Designing a minibinder against a GIY-YIG nuclease family protein

The target is a GIY-YIG nuclease family protein from Bacillota.

Target sequence: MKFKVSFFEERFVDAIGAGIYSISLRTGQGEQLLYIGESVFVLVRCAAHLYEISKGNGYFGFTKDYLGREDITIVFRLIEVEQDKAERVSRETGYVKELEPKMQSGIKDRVKSVEDMISEMTYLLDQE

Starting binder sequence: MSARERRRKVWKEFFSDFSEVFSPNLPASDKEKFNKLEEIMSEEFEEFEEEAEKKIEDEALAERVIDAYQEDLKKMLLLIAEAIQ

Predicted complex (target, then binder):
């Protein structure tokens, strides 16, 4: 991939833990908020998001054409630290309602369960 | 060496190299938080490993699935290392 990534900047270490985060697309025209999420392990969750984006299969709208762009930056930010699950979910909902991220409503299931991942990988590898 | 021992060795070698990219640039107080990342990733991998060994009856297929997952996690973490350069 040739696009740039801003990965939590100085908040990188805080992002290892639980919190609320955002994903934005920065271009010469400005910055557009794409997604707001929560996780008990924000850094790991966003690394998974970046990995899916790097495949160029339309994750968050990132098709193959975006992989060659050198004029865009994908920005991952820690909005706030929050260790309590109920508070994280409540605050995430509030931020989504207030800020209306562009790609939020198109993403229902952000993480496959371990069981689903095993079934999928088993199917693909067993064909040989 | 058992398949689990081999995977543990792969994991330890990976995190040794990975932390060398990050740890020299972190304050001493932040190195312990970085060690927590290794713990989290190891626990996530071990959960997958245990469930795959339980659910996949063919031992050879189970090992292929677990190895592929370990490689996916390594690729994911290497993207972080590239991103902060």
């Amino acid at each position: 991939m040739k696009f740039k990534v801003s990965f939590f900047e100085e908040r990188f270490v805080d992002a290892i833990g639980a919190g609320i985060y955002s994903i934005s697309l920065r271009t010469g025209q400005g910055e557009q908020l794409l997604y707001i999420g929560e996780s008990v392990f924000v850094l790991v969750r966003c690394a998974a998001h970046l990995y899916e984006i790097s495949k160029g299969n339309g994750y968050f709208g990132f098709t193959k054409d975006y992989l060659g762009r050198e004029d865009i930056t994908i920005v991952f930010r820690l909005i706030e630290v929050e260790q309590d699950k109920a508070e994280r979910v409540s605050r995430e909902t509030g931020y989504v309602k207030e800020l209306e991220p562009k790609m939020q409503s198109g993403i229902k299931d952000r993480v496959k369960s371990v069981e689903d991942m095993i079934s999928e990988m088993t199917y693909l590898l067993d064909q040989e | 060496m058992s398949a689990r021992e081999r995977r543990r060795k792969v994991w330890k070698e990976f995190f040794s190299d990975f932390s060398e990219v990050f740890s020299p640039n972190l304050p001493a107080s932040d190195k312990e938080k970085f060690n927590k990342l290794e713990e989290i990733m190891s626990e996530e991998f071990e959960e997958f490993e245990e469930e795959a060994e339980k659910k996949i009856e063919d031992e050879a297929l189970a090992e292929r699935v677990i190895d592929a997952y370990q490689e996916d996690l390594k690729k994911m973490l290497l993207l972080i290392a590239e991103a902060i350069q």

All structures here, and all verdicts on whether a change strengthens, weakens or preserves binding, are computed rather than measured.

1. What does A52Y do to the starting binder? Predicted affinity falls sharply, and the starting design remains the current lead. Ala52, in the binder's second helix, rests against target Ile118, whereas the tyrosine variant cannot be placed reliably on the target. A likely reason is that a space suited to a methyl group cannot take an aromatic ring.

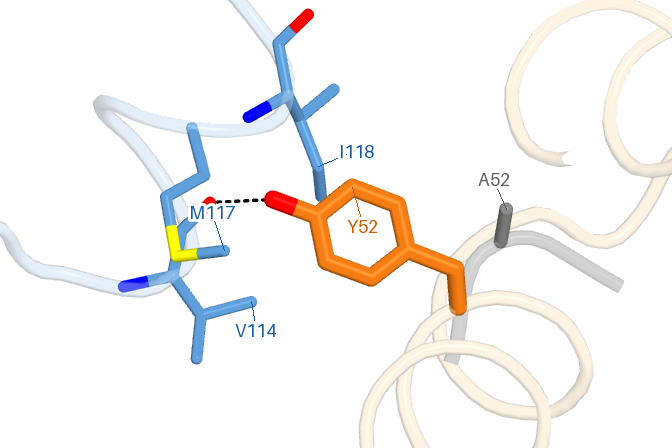
A52Y beside target Val114, Met117 and Ile118, with the old side chain in gray, the new one in orange and target residues in blue. In every panel, a dashed line is a polar contact in that particular model; only those that persist from model to model count as bonds in the text.

2. How does the binder fare with E43D/D72E/A81L? Predicted affinity rises, and this variant becomes the current lead. In the third helix, Glu72 keeps the hydrogen bond and packing that Asp72 has with target Tyr51, and its extra methylene lets it reach target Met121. Binder positions 43 and 81 make no lasting target contact before or after. Elsewhere, binder Lys55 gains target Ile118, while binder Phe48 leaves target Met121 and binder Leu61 leaves target Leu125 and Asp126. The longer reach of Glu72 is a plausible explanation, but no change is tested alone.

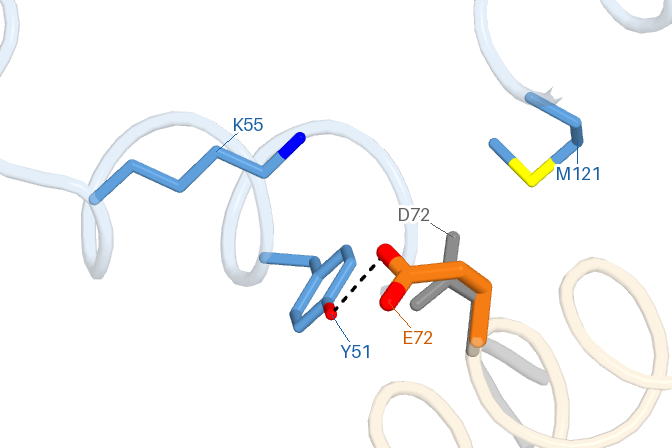
D72E with target Tyr51, Lys55 and Met121.

3. What follows from M41R in the second helix? Predicted affinity falls steeply, so Met41 stays. Both side chains touch target Val44, but with arginine, binder Leu37 loses target Leu43 and binder Lys55 loses target Ile118. Methionine suits a nonpolar neighbor, and placing a charge there probably costs favorable interactions with water.

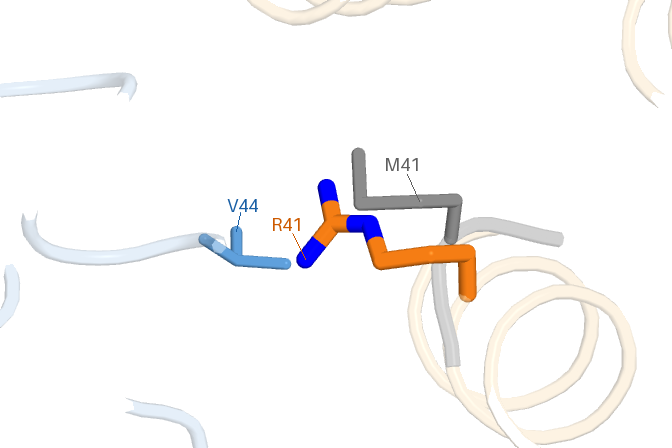
M41R next to target Val44.

4. What is the effect of F22Y/E72N/E82H? There is a large fall in predicted affinity, and the changes are dropped. In the current lead, Phe22 of the first helix meets target Phe12, Glu72 engages target Tyr51 and Met121, and Glu82 has no stable target partner. The variant yields no trustworthy bound structure. Asparagine may be too short to replace Glu72, or the added hydroxyl at position 22 may fit poorly, but these effects cannot be separated.

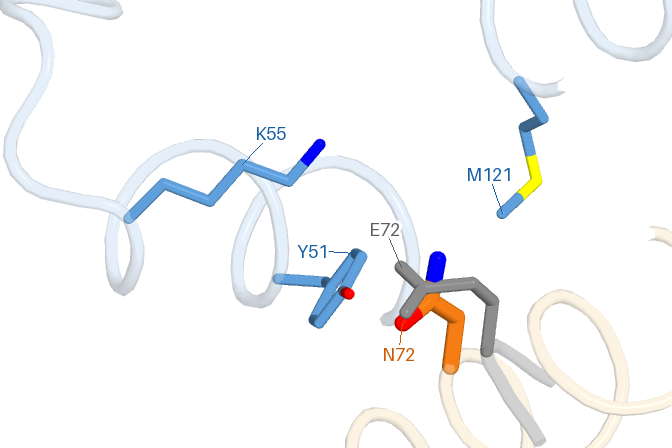
E72N with target Tyr51, Lys55 and Met121.

5. Does W11M, in the first helix, make a difference? Predicted affinity falls, and Trp11 is kept. Neither residue is in steady contact with the target, though binder Leu37 loses its contact with target Ile16. The contacts explain little here; the large ring may help hold the binder's own helices in position.

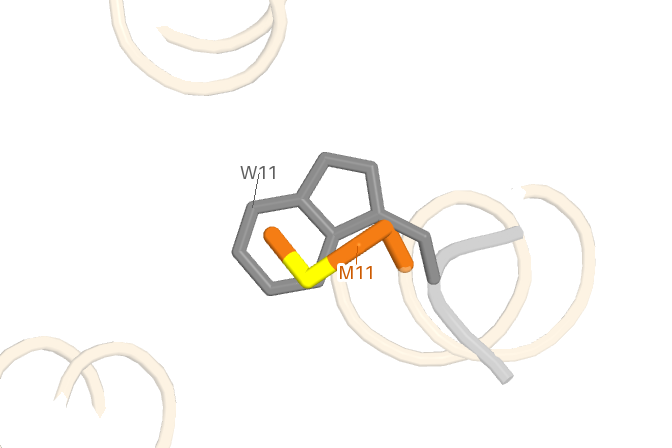
W11M, with no target residue near enough to be drawn.

6. What happens with I80F in the third helix? Predicted affinity falls markedly, leaving the current lead in place. Ile80 sits among target Phe7, Phe12 and Ala47, and phenylalanine keeps these neighbors while adding target Leu43. The contacts alone do not account for the loss. The rigid ring may crowd a hydrophobic site that isoleucine already fills well.

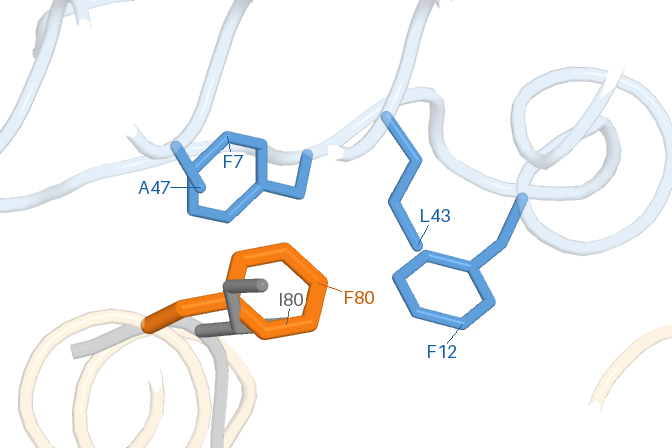
I80F among target Phe7, Phe12, Leu43 and Ala47.

7. How does K55R compare with the current lead? Predicted affinity is essentially unchanged, and the change is not adopted. Near the end of the second helix, either residue forms a salt bridge with target Glu115 and lies against target Ile118. Arginine shifts some packing from target Glu115 to Val114. The two long, positive side chains appear to do much the same job.

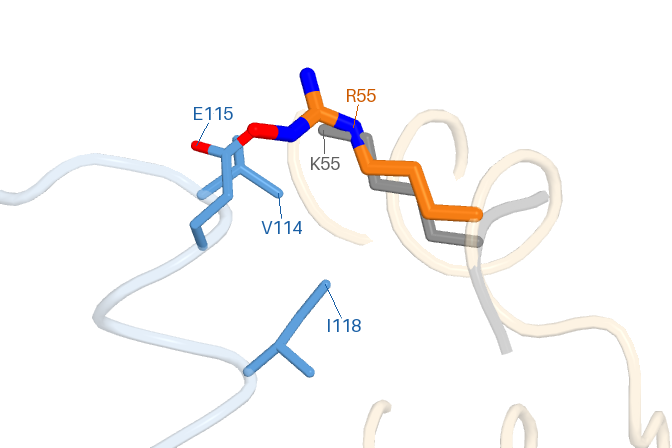
K55R with target Val114, Glu115 and Ile118.

8. What comes of Y69F, which removes a hydroxyl from the third helix? Predicted affinity falls, so Tyr69 remains. Either ring lies against target Met117 and Met121. Binder Val65 moves from target Met121 to Thr122, and binder Lys55 loses target Ile118. The hydroxyl has no modelled hydrogen bond to the target, so its benefit may be indirect, perhaps in setting how the helices sit.

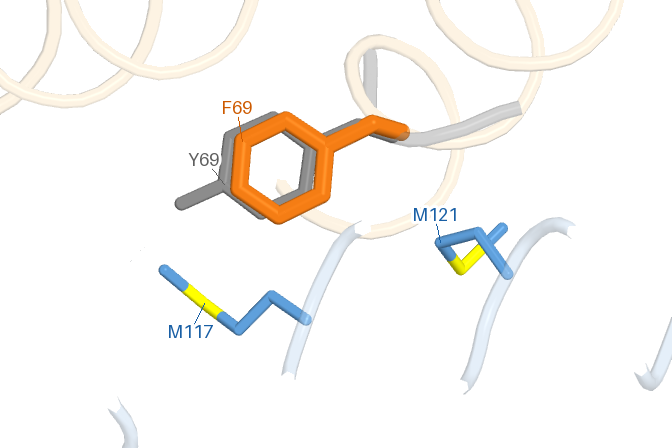
Y69F against target Met117 and Met121.

9. What about the combination F22R/K36Q/Y69F? Predicted affinity falls, and the variant is set aside. Arg22 gives up the contact of Phe22 with target Phe12. Binder position 36 goes from grazing target Phe41 to grazing target Ile16, while Phe69 keeps the target methionines as neighbors. Binder Lys33 loses its salt bridge to target Asp14, and binder Lys55 loses target Ile118. Since Y69F is unfavorable alone, the part played by the other changes is uncertain.

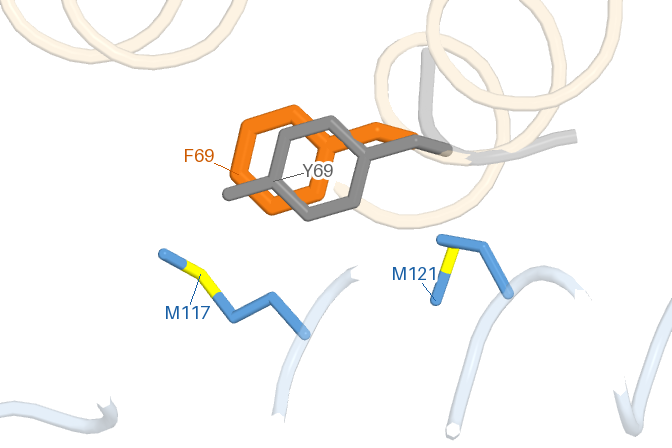
Y69F in the combined variant, with target Met117 and Met121.

10. How does the second helix respond to K33W/I40M/K55Y? The result is a fall in predicted affinity, and none of the changes is kept. Lys33 touches target Val13 and pairs with target Asp14, whereas Trp33 leans on target Ile16. Tyr55 still touches target Glu115 and Ile118 but cannot form a salt bridge. Met40, like Ile40, meets target Phe41, and binder Leu37 loses target Leu43. Losing the charge pairs is a reasonable explanation, though this variant does not isolate it.

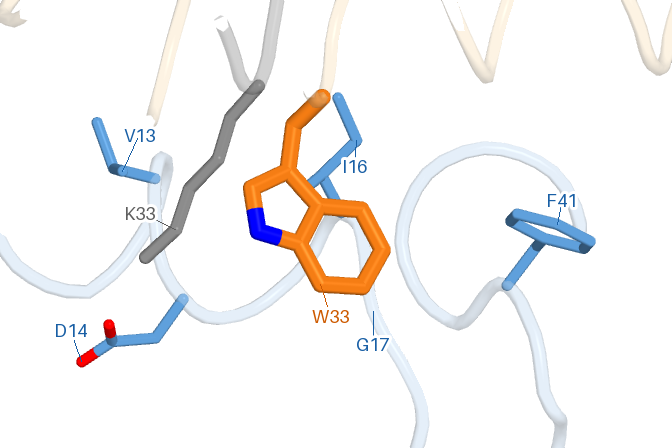
K33W with target Val13, Asp14, Ile16, Gly17 and Phe41.

11. What does A68P do? Predicted affinity falls a long way, and Ala68 is retained. The alanine lies within the third helix, touching target Met121, and no dependable complex emerges with proline. Proline lacks the backbone amide hydrogen that a helix needs, so it probably distorts the segment carrying binder Tyr69 and Glu72.

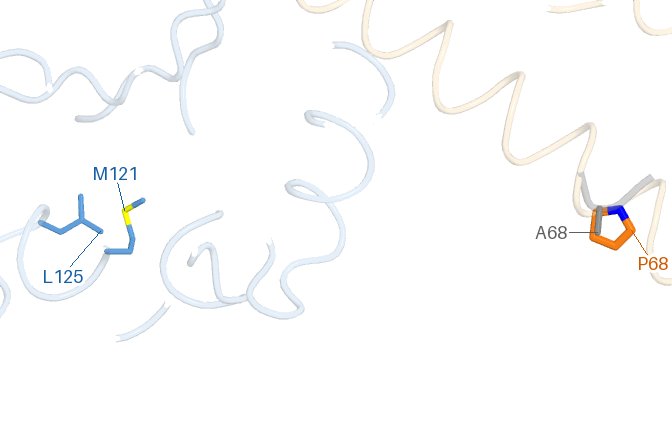
A68P near target Met121 and Leu125.

12. What is the outcome of I40S in the second helix? Predicted affinity rises, making this variant the current lead. Serine still touches target Phe41, and binder Lys36 and Leu37 now settle against that ring too. Leu37 leaves target Ile16 and Leu43, while binder Lys33 shifts from target Val13 to Ile16. The smaller side chain seems to let this stretch of helix fit more closely around Phe41.

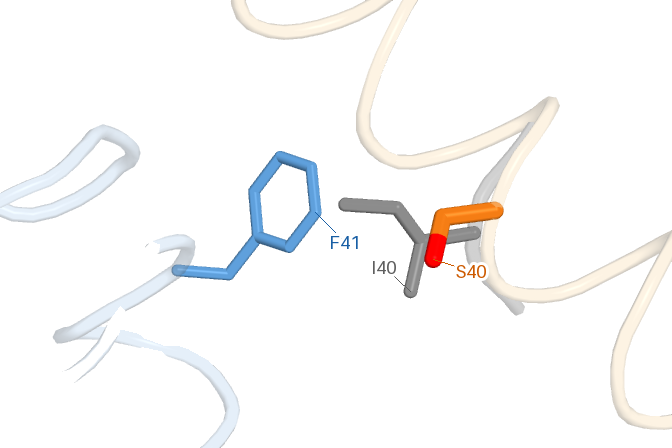
I40S beside target Phe41, with the old binder laid onto the new pose.

13. How does F22L in the first helix turn out? Predicted affinity rises, and Leu22 joins the current lead. At this stage Phe22 touches target Phe12 and Leu43, whereas leucine touches only Phe12. The contacts do not make the gain obvious. A smaller side chain that is still hydrophobic may sit more comfortably against Phe12, a contact that arginine in variant 9 does not hold.

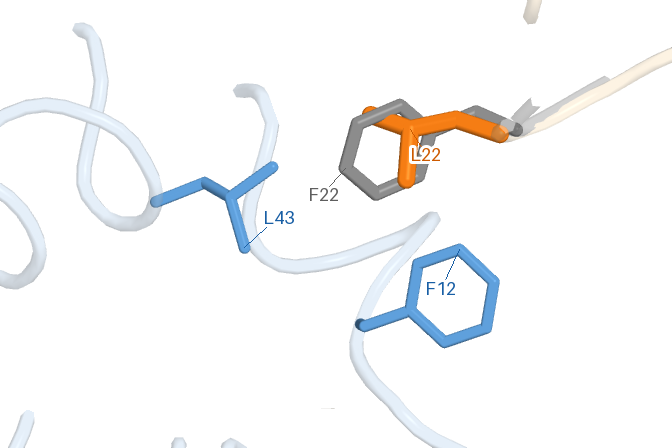
F22L with target Phe12 and Leu43.

14. What results from K36Y/E39R/K55L, all in the second helix? Predicted affinity falls, and the current lead stands. Tyr36 touches target Phe41 as lysine does, and position 39 has no persistent target contact either way. Leu55 trades the salt bridge with target Glu115 for packing against target Glu115 and Ile118. Binder Ile56 gains target Ile118, binder Val65 moves from target Leu125 to Met121, and binder Glu47 loses target Val114. The missing charge pair may matter, but the loss cannot be assigned to it.

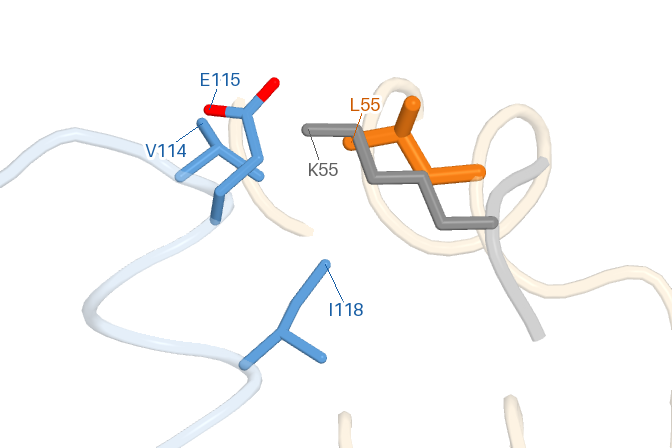
K55L with target Val114, Glu115 and Ile118.

15. What does the charge reversal E51K bring? Predicted affinity falls, so Glu51 stays in the second helix. Lys51 keeps the contact with target Val114 and forms a salt bridge with target Glu115, but binder Lys55 loses its own bridge to Glu115 and hydrogen-bonds to target Ser119. Target Met121 exchanges binder Glu72 for Phe48, and binder Ile56 gains target Ile118. The lysines apparently compete for the same acid, so the new bridge merely replaces an existing one.

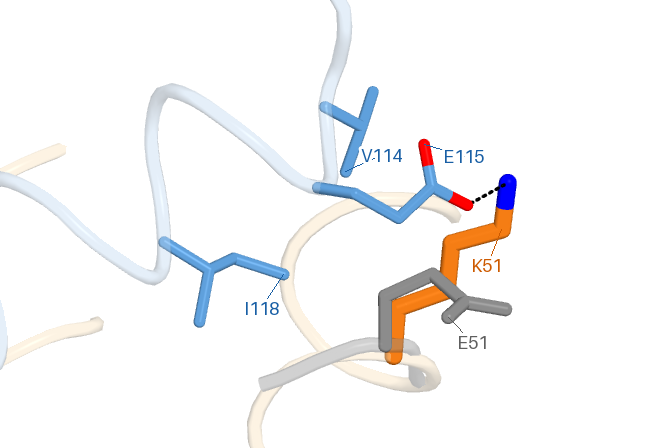
E51K with target Val114, Glu115 and Ile118.

16. What does K36Y do on its own? Predicted affinity falls sharply, and Lys36 is kept. Tyrosine still meets target Phe41, but binder Leu37 loses target Phe41 and Val44, and binder Leu26 loses target Val13. Binder Lys33, Phe34 and Lys55 pick up target Val13, Phe12 and Ile118, respectively. The bulky ring probably disturbs the fit around Phe41. This change could therefore explain the loss in variant 14, where the accompanying changes may even soften it.

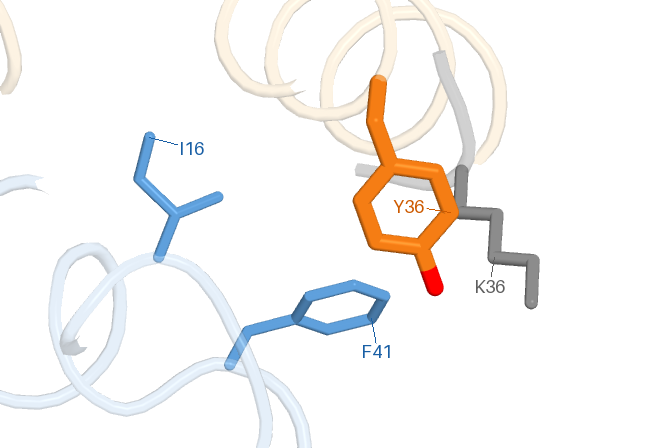
K36Y with target Ile16 and Phe41.

The best design overall is variant 13, which carries F22L/I40S/E43D/D72E/A81L and has a predicted affinity far above that of the start.

Final binder sequence: MSARERRRKVWKEFFSDFSEVLSPNLPASDKEKFNKLEESMSDEFEEFEEEAEKKIEDEALAERVIDAYQEELKKMLLLILEAIQ

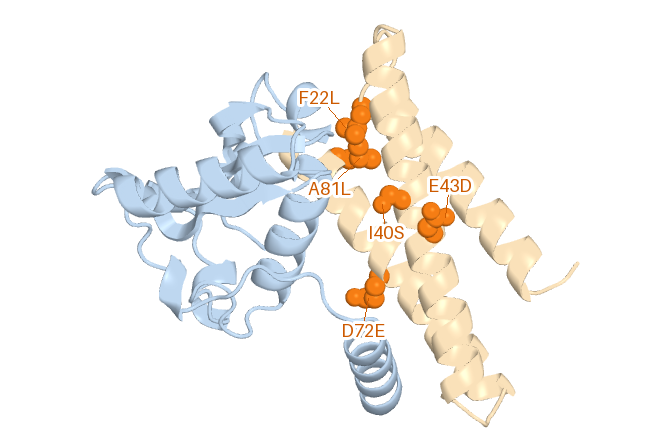
The whole final complex, with the target in pale blue, the binder in pale orange and side chains that differ from the start as orange spheres.

The predictions favor a binder that covers the target's nonpolar surface with moderately sized hydrophobic side chains: Leu22 on target Phe12, Leu37 and Met41 on target Val44, and Ile80 among target Phe7, Leu43 and Ala47. Binder Met76 and Leu79 extend this surface to target Tyr51, though neither is varied. Small residues are preferred at position 52, facing target Ile118, and at position 40, where serine appears to let Lys36 and Leu37 gather around target Phe41. Tyrosine is preferred to phenylalanine at position 69, against target Met117 and Met121.

The favored designs also keep their polar links: Glu72 hydrogen-bonded to target Tyr51, Lys33 paired with target Asp14, and a long positive side chain at position 55 paired with target Glu115. The predictions argue against aromatic rings at binder positions 36, 52 and 80, arginine at 41, lysine at 51, proline within the third helix, and exchanging Trp11 for methionine even though it lies away from the target.